The target was a GAF domain-containing protein, possibly just one domain of it.

Target sequence: MGIYLVRGNDLVLEAYAGDEETEHVRIPIGLGICGSAAKEGATIVVPDVSKDPRYLTCFASTRSEIVVPIKGMKRVLGEIDIDSSRLSAFKQKDRDMLEGAASLLARHLDDQRFVAQEPSTL

Starting nanobody, numbered sequentially along the chain: QVQLVESGGGLVQAGGSLRLSCTASGYTGTFLNMAWYRQAPGKERELVAAIRLDGNAFYADSVKGRFTISRDNTKNTVSLQMDSLKPEDTAVYYCNAAGFDRRERYLVDFWGQGTQVTVSS

Computed backbone of the complex, before any changes:
């Protein structure tokens, strides 16, 4: 599992949990499945990476992937990326949970940016 | 510095054939993905075909059965055989190659300058 944040035109790995070290620390927006999700601003569920032309091999054991963009009010702020060694590992329940998590992260990141800009109450 | 050079574009009658070729120079190693994209005037750039390092190939539905992608990993060359060409295939065709920079731990891609393909009625 990786969390990438947008830095300029790239996704930069900010948090990672997994058994294998990933080599994909920085990913251009539009490149691969991760870059495509950020460019489109939409969740991508890949049931079989061997059949997706966007997939760039990160781990030899990966069979399926889900990428959920962290969408702020005005732009994509980052994404959550999860790989699995099983085909079709990610179901609608998993997508819904991850989209919920991404929404919480988006509010946190937007609040840190917009907190100083909130209108004062009289 | 990495350079991708396309060749083989031009003007052809509908029903004809063209072969595009693209050679990468200045890249040490083998690309993970090589692909052809195209862009017609007023339209977004679209994927035409892609081929992975293991030779697995993918095609847009609009070209499936008419176009064939291939790669030569020893020369870092990707080719697109285009048969049964239609006026709708008229576009600038771009070579794309994606790889991994192990020194900087970046995914990186490179683009050619594009080659014009024009299919007349």
């Amino acid at each position: 599992m990786g969390i990438y944040l947008v830095r300029g035109n790239d996704l930069v790995l900010e948090a990672y949990a997994g058994d294998e070290e990933t080599e994909h620390v920085r990913i251009p927006i539009g490149l691969g499945i991760c870059g495509s999700a950020a460019k489109e601003g939409a969740t991508i569920v890949v049931p079989d990476v061997s059949k997706d032309p966007r997939y760039l091999t990160c781990f030899a054991s990966t069979r399926s992937e889900i990428v959920v963009p962290i969408k702020g009010m005005k732009r994509v702020l980052g994404e959550i990326d999860i790989d699995s060694s099983r085909l079709s590992a990610f179901k609608q329940k998993d997508r819904d949970m991850l989209e919920g998590a991404a929404s919480l992260l988006a509010r946190h990141l937007d609040d840190q940016r917009f907190v100083a800009q909130e209108p004062s109450t009289l | 510095q990495v350079q991708l050079v396309e060749s083989g574009g031009g003007l052809v009658q509908a029903g004809g054939s063209l072969r595009l070729s693209c050679t990468a120079s200045g890249y040490t190693g083998t690309f993970l993905n090589m692909a052809w994209y195209r862009q017609a005037p007023g339209k977004e750039r679209e994927l035409v075909a892609a081929i992975r390092l293991d030779g697995n190939a993918f095609y847009a539905d609009s070209v499936k059965g008419r176009f064939t992608i291939s790669r030569d990993n020893t020369k870092n060359t990707v080719s697109l055989q285009m048969d049964s060409l239609k006026p709708e295939d008229t576009a600038v065709y771009y070579c794309n190659a994606a790889g991994f920079d192990r020194r900087e731990r970046y995914l990186v891609d490179f683009w050619g300058q594009g080659t014009q393909v024009t299919v007349s009625s």

All structures and binding effects described here were computed, and none was measured.

## Trial 1: Phe100Ile and Arg105Lys

Together, Phe100Ile and Arg105Lys in CDR3 were predicted to be helpful, and the pair became the current lead. Ile100 stayed against the target's Glu23 but gave up His24. Lys105 kept arginine's salt bridge to target Glu21 and its contacts with Val25, trading a hydrogen bond to the Thr22 backbone for contact with Glu23 and a backbone hydrogen bond with Arg26. Better main-chain pairing may have outweighed these losses and the binder's lost Leu107 contact with target Leu56.

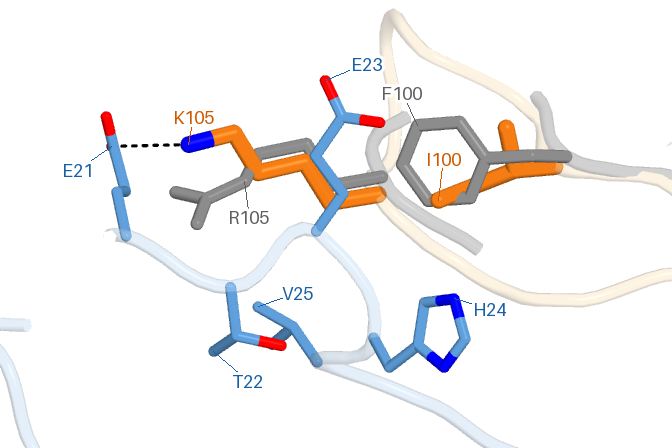
Arg105Lys and Phe100Ile beside target Glu21 to Val25, with old side chains gray, new ones orange and target residues blue. The close-ups each come from a single predicted structure, whose polar contacts are dashed; some don't hold up in repeat predictions, and the text doesn't count them.

## Trial 2: Phe58Tyr and Lys105Ala

Phe58Tyr in CDR2 with Lys105Ala was predicted to be very harmful, and no reliable complex emerged. Phe58 had rested on the target's Ser50 to Pro53, where an added hydroxyl might not fit. Alanine could not reproduce lysine's salt bridge to target Glu21. Either change could have been responsible.

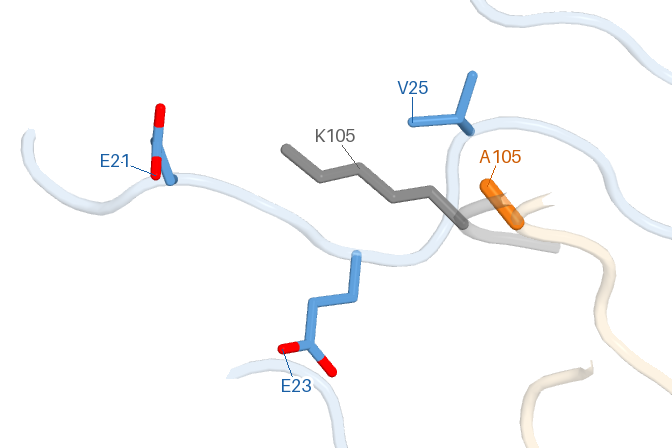
Lys105Ala with target Glu21, Glu23 and Val25.

## Trial 3: Ile100Asn and Arg102Lys

The CDR3 pair Ile100Asn and Arg102Lys was predicted to be harmful. Asn100 only grazed the target's Glu23 and His24. Arg102 had formed a salt bridge with Glu23, whereas Lys102 found no stable partner, suggesting that positive charge alone could not replace arginine's reach and broad guanidinium group.

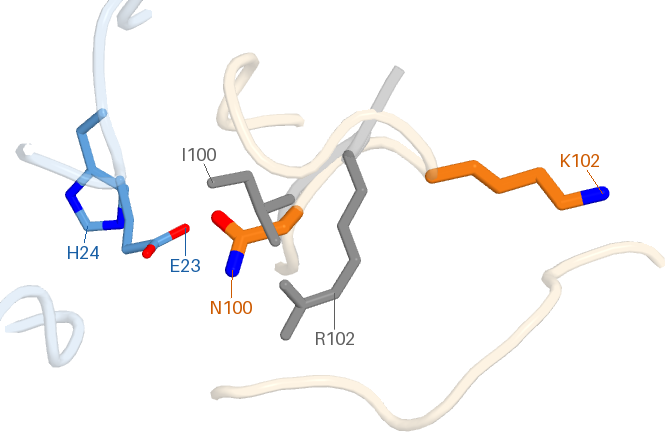
Ile100Asn and Arg102Lys near target Glu23 and His24.

## Trial 4: Leu32Met and Ala50Gly

Combining Leu32Met in CDR1 with Ala50Gly in CDR2 was predicted to be harmful. Leu32 had sat against the target's Leu56, but methionine merely brushed Leu56 and Thr57. Glycine lost alanine's faint contact with target Pro53. Looser packing probably cost more than was gained from a new hydrogen bond between the binder's Arg52 and the target's Ser50 backbone.

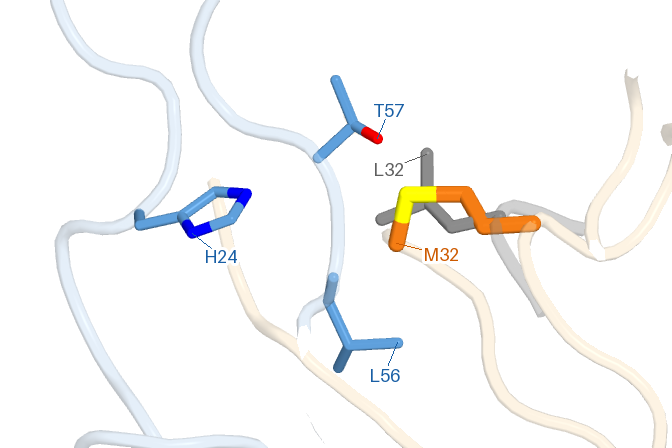
Leu32Met with target His24, Leu56 and Thr57.

## Trial 5: Arg102Lys and Leu107Trp

Arg102Lys, now paired with Leu107Trp in CDR3, was predicted to be harmful. Tryptophan kept leucine's contacts with the target's His24, Arg26 and Ile27, added a hydrogen bond to His24, and reached Leu31 and Leu56. Lys102 touched target Glu23 but again formed no salt bridge. That missing ion pair was a plausible cause, although the bulky indole may have carried its own cost.

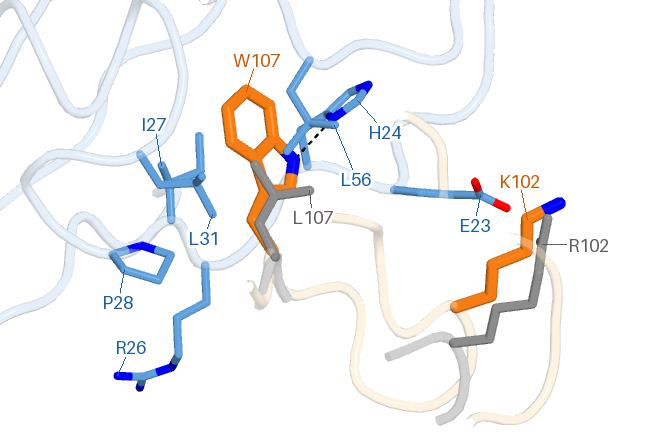
Leu107Trp and Arg102Lys with target Glu23, His24, Arg26, Ile27, Leu31 and Leu56.

## Trial 6: Ile100Leu and Tyr106Asp

Introducing Ile100Leu and Tyr106Asp into CDR3 was predicted to be harmful. Leucine made only glancing contact with the target's Glu23 and His24. Asp106 lay against target Arg26, as tyrosine had, but the opposite charges formed no salt bridge. The binder therefore seemed to give up a broad ring surface without gaining an ion pair.

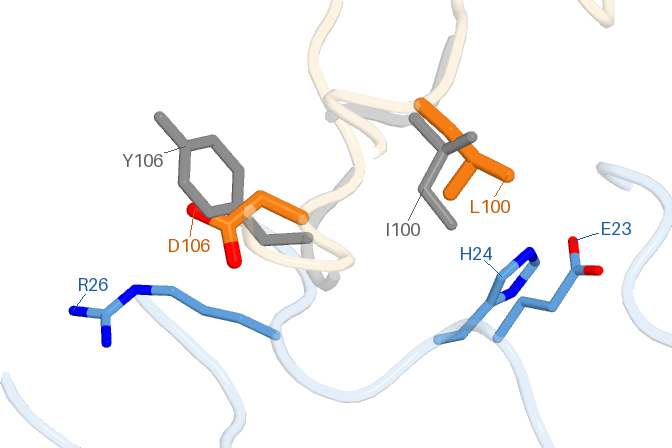
Tyr106Asp and Ile100Leu near target Glu23, His24 and Arg26.

## Trial 7: Lys105Asp and Asp109Ile

Lys105Asp with Asp109Ile, both in CDR3, was predicted to be severely harmful and left the binding mode uncertain. An aspartate at 105 would be expected to repel the target's Glu21 and Glu23, which lysine had complemented. Asp109 had touched target Leu31, and the effect of replacing it could not be separated from the charge reversal.

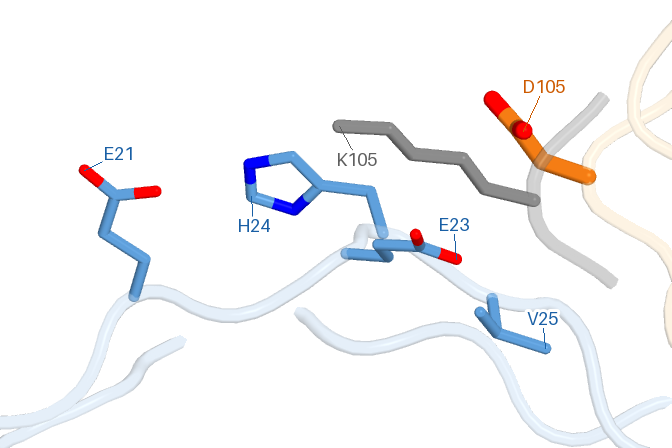
Lys105Asp with target Glu21, Glu23, His24 and Val25.

## Trial 8: Ala98Lys and Asp109Glu

Ala98Lys and Asp109Glu, at opposite ends of CDR3, were predicted to be helpful and entered the current lead. Alanine had reached only the target's Leu56, while Lys98 spanned both Leu31 and Leu56. Glu109 preserved aspartate's contact with Leu31. The hydrocarbon stems of these longer side chains may have covered the leucines better while leaving their charged tips in water.

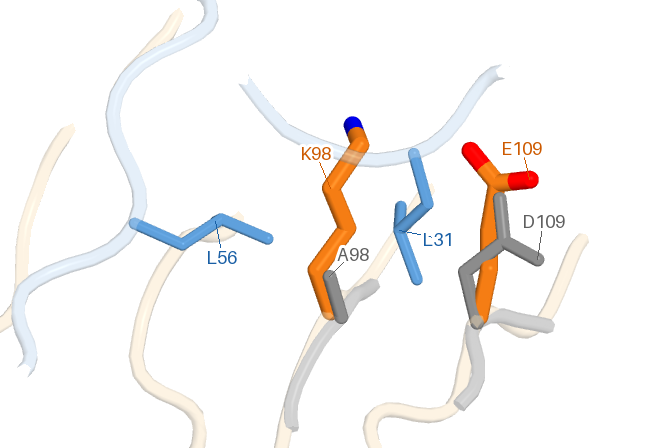
Ala98Lys and Asp109Glu beside target Leu31 and Leu56.

## Trial 9: Leu32Gly and Arg52Asn

Leu32Gly in CDR1 plus Arg52Asn in CDR2 was predicted to be very harmful, with no dependable placement of the binder. Glycine removed the side chain that had met the target's Leu56. Asparagine was probably too short to copy arginine's hydrogen bond to the target's Val49 backbone, so both loops may have lost their footing.

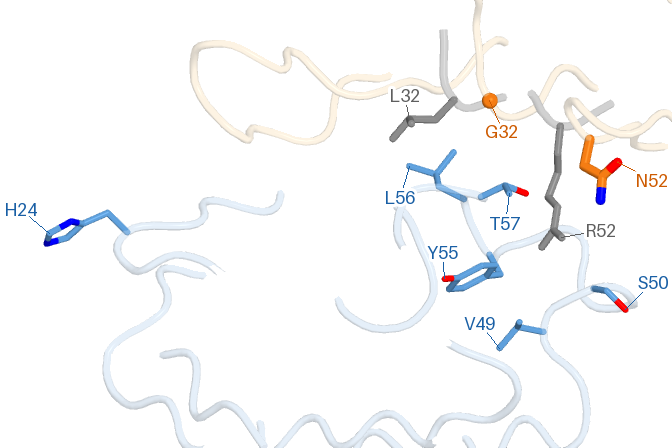
Arg52Asn and Leu32Gly with target His24, Val49, Ser50, Tyr55, Leu56 and Thr57.

## Trial 10: Arg52Lys and Lys105Arg

The two basic swaps Arg52Lys and Lys105Arg were predicted to be harmful. Lys52 retained the hydrogen bond to the target's Val49 backbone and added another to the Asp52 backbone. Arg105 kept the main-chain pairing but lost the salt bridge to target Glu21, and the binder's Tyr106 slipped off target Pro28, which it touched in the current lead. These CDR3 losses offered the likelier explanation.

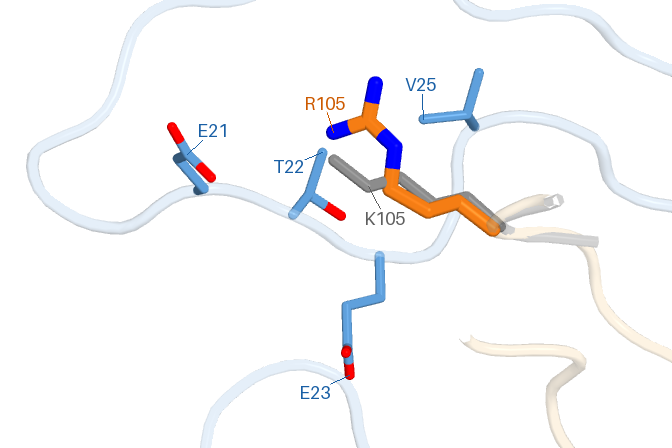
Lys105Arg with target Glu21, Thr22, Glu23 and Val25.

## Trial 11: Ile100Phe and Tyr106Glu

Ile100Phe together with Tyr106Glu was predicted to be strongly harmful. Phenylalanine regained the target's His24, but the binder's Lys105 lost contact with target Glu23. Glu106 touched target Arg26 without forming a salt bridge and no longer covered Pro28. As with aspartate, an acid appeared to be a poor substitute for a nonpolar surface here.

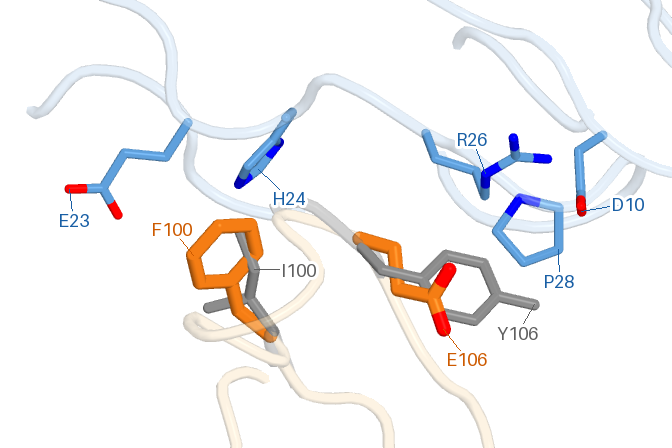
Tyr106Glu and Ile100Phe with target Asp10, Glu23, His24, Arg26 and Pro28.

## Trial 12: Arg102Asn and Tyr106Phe

Making Arg102Asn and Tyr106Phe at once was predicted to be harmful. Short, neutral Asn102 lost the salt bridge to the target's Glu23 and made no lasting contact. Phe106 stayed on target Arg26 but left Pro28. The result fitted a role for arginine at 102, although that position was never changed alone.

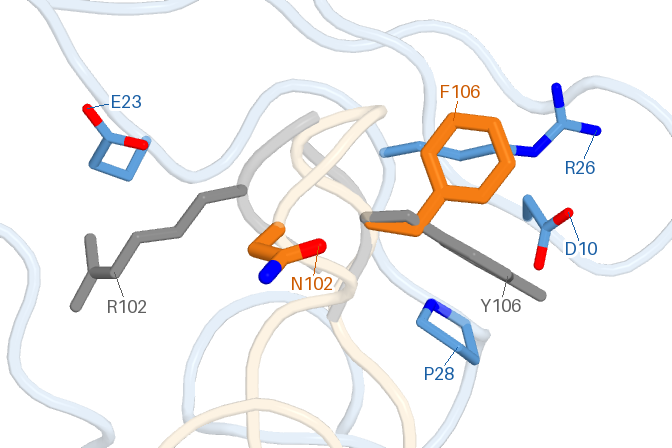
Tyr106Phe and Arg102Asn near target Asp10, Glu23, Arg26 and Pro28.

## Trial 13: Ile100Thr and Lys105Arg

Ile100Thr with Lys105Arg was predicted to be harmful. Threonine exchanged the target's Glu23 for a hydrogen bond to His24. This time Arg105 kept the salt bridge to target Glu21 and bonded to the Thr22 backbone, but it lost Glu23 and the main-chain bond with Arg26. In the models, arginine had never held the Glu21 and Arg26 interactions together, which may explain why designs with lysine fared better.

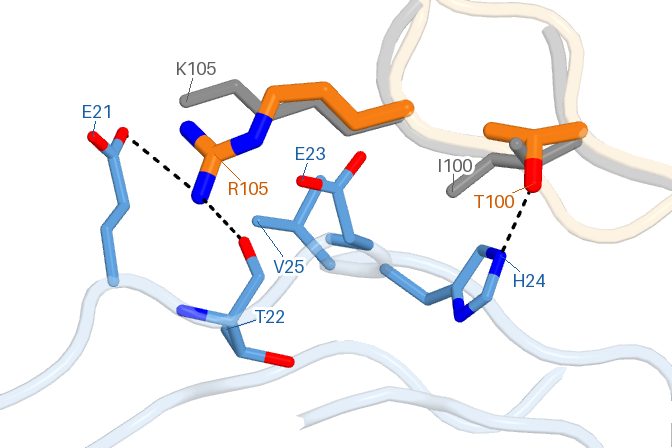
Lys105Arg and Ile100Thr beside target Glu21 to Val25.

## Trial 14: Leu32Lys

On its own, Leu32Lys was predicted to be helpful, and it joined the current lead. Lysine preserved leucine's contact with the target's Leu56 while adding a salt bridge to Glu23 and hydrogen bonds to His24 and the Thr57 backbone. Its long stem and terminal amine apparently suited a spot where a hydrophobic side chain bordered polar groups.

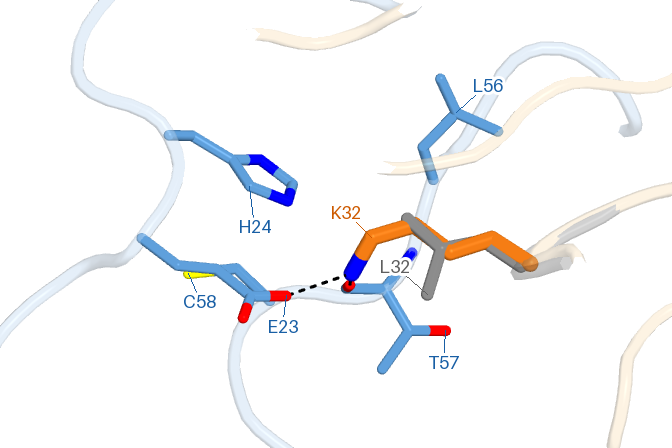
Leu32Lys with target Glu23, His24, Leu56, Thr57 and Cys58.

## Trial 15: Glu109Leu

The single mutation Glu109Leu was predicted to be very harmful. Although leucine might seem a natural partner for the target's Leu31, it made weaker contact than glutamate had. The binder's Arg52 also lost a contact with target Ser50. These small changes did not explain so large a drop, but the acid may have helped hold CDR3 in shape.

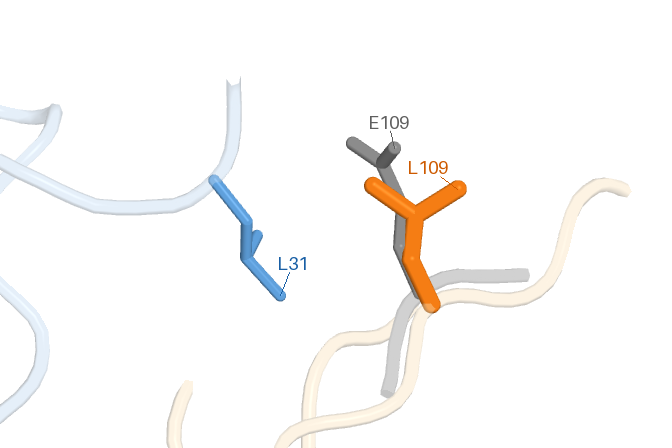
Glu109Leu next to target Leu31.

## Trial 16: Asn33Pro

Asn33Pro in CDR1 was predicted to be highly harmful by itself, yielding no trustworthy bound structure. Asparagine had nestled against the target's Leu56. Proline restricts the backbone and lacks an amide hydrogen, so it may have distorted the end of CDR1 and displaced the neighboring Lys32.

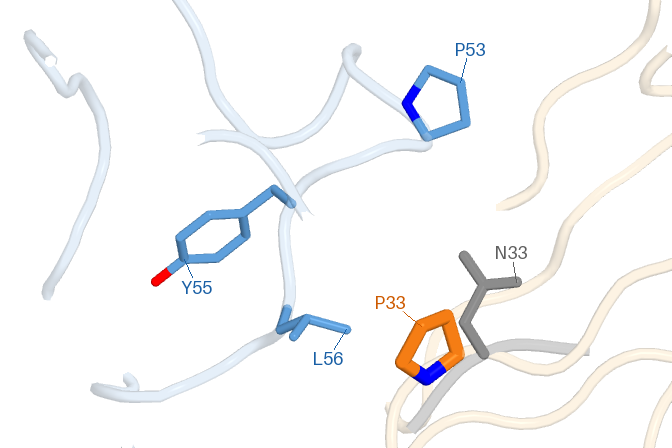
Asn33Pro with target Pro53, Tyr55 and Leu56.

## Trial 17: Ile100Arg and Leu107Asp

Pairing Ile100Arg with Leu107Asp was predicted to be very harmful, and the binder could not be placed reliably. Leu107 had lain against the target's His24 and Ile27, where burying a carboxylate would probably be costly. Arginine at 100 might also have crowded the basic binder residues already around target Glu23.

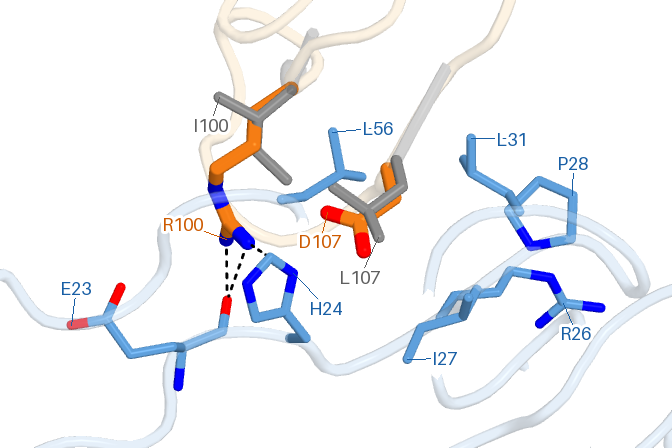
Leu107Asp and Ile100Arg with target Glu23, His24, Arg26, Ile27, Leu31 and Leu56.

## Trial 18: Ala57Thr and Tyr106Leu

Ala57Thr in CDR2 with Tyr106Leu was predicted to be helpful, and both were kept. Neither residue at binder position 57 made steady contact with the target. Leu106 covered target Arg26 and Pro28 just as tyrosine had, while the binder's Phe58 lost Ser50, Lys51 and Asp52. The contacts did not account for the gain, though they showed that 106 needed no aromatic ring.

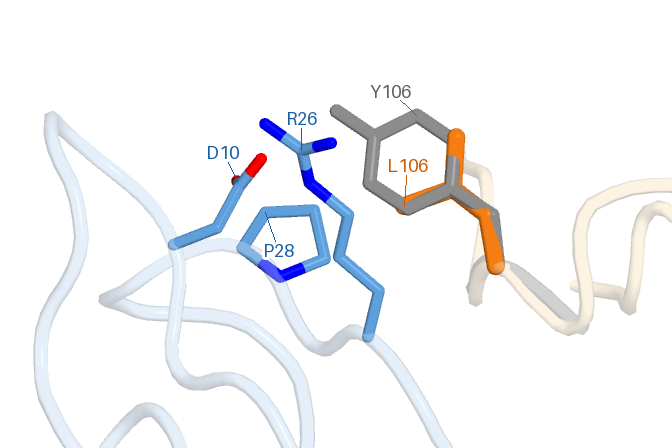
Tyr106Leu with target Asp10, Arg26 and Pro28.

## The final design and the target's preferences

The best design came from trial 18 and carried Leu32Lys, Ala57Thr, Ala98Lys, Phe100Ile, Arg105Lys, Tyr106Leu and Asp109Glu. It was predicted to be far better than the start, with a confidently modelled interface.

Final sequence: QVQLVESGGGLVQAGGSLRLSCTASGYTGTFKNMAWYRQAPGKERELVAAIRLDGNTFYADSVKGRFTISRDNTKNTVSLQMDSLKPEDTAVYYCNAKGIDRREKLLVEFWGQGTQVTVSS

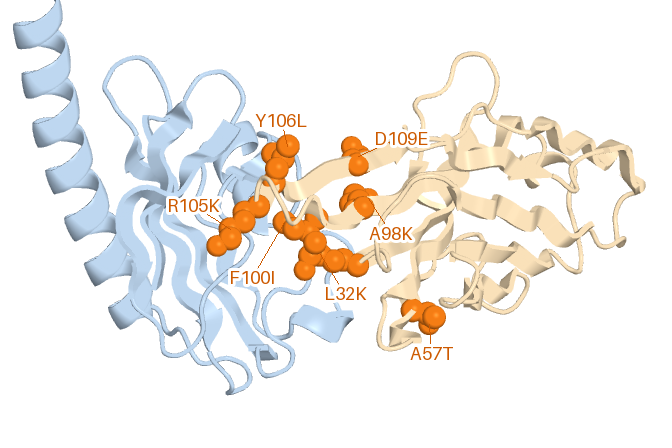
The final complex, with the target pale blue, the binder pale orange and the mutated side chains as orange spheres.

The predictions favored long, basic side chains at the target's acidic loop, with Lys105 facing Glu21 and Arg102 facing Glu23, alongside Ile100. The main chain of binder residues 105 and 107 paired with target Val25 and Arg26. Nearby, the models preferred nonpolar side chains: Leu106 over target Arg26 and Pro28, and Leu107 against His24, Ile27 and Leu31.

Around the target's Leu31 and Leu56, they favored long stems with charged tips, namely Lys32, Lys98 and Glu109. Lys32 was the only gain shown in isolation, and it kept its hydrogen bonds in the final model, though not its salt bridge. The binder's Arg52 bonded to the target backbone at Val49 and Asp52, while Phe58 and framework Leu47 covered target Pro53.

The clearest predicted changes to avoid were proline at binder position 33 and leucine at 109. Evidence from paired mutations also argued against acids at 105, 106 or 107, replacing Arg102, and shrinking the side chains at 32, 52 or 105.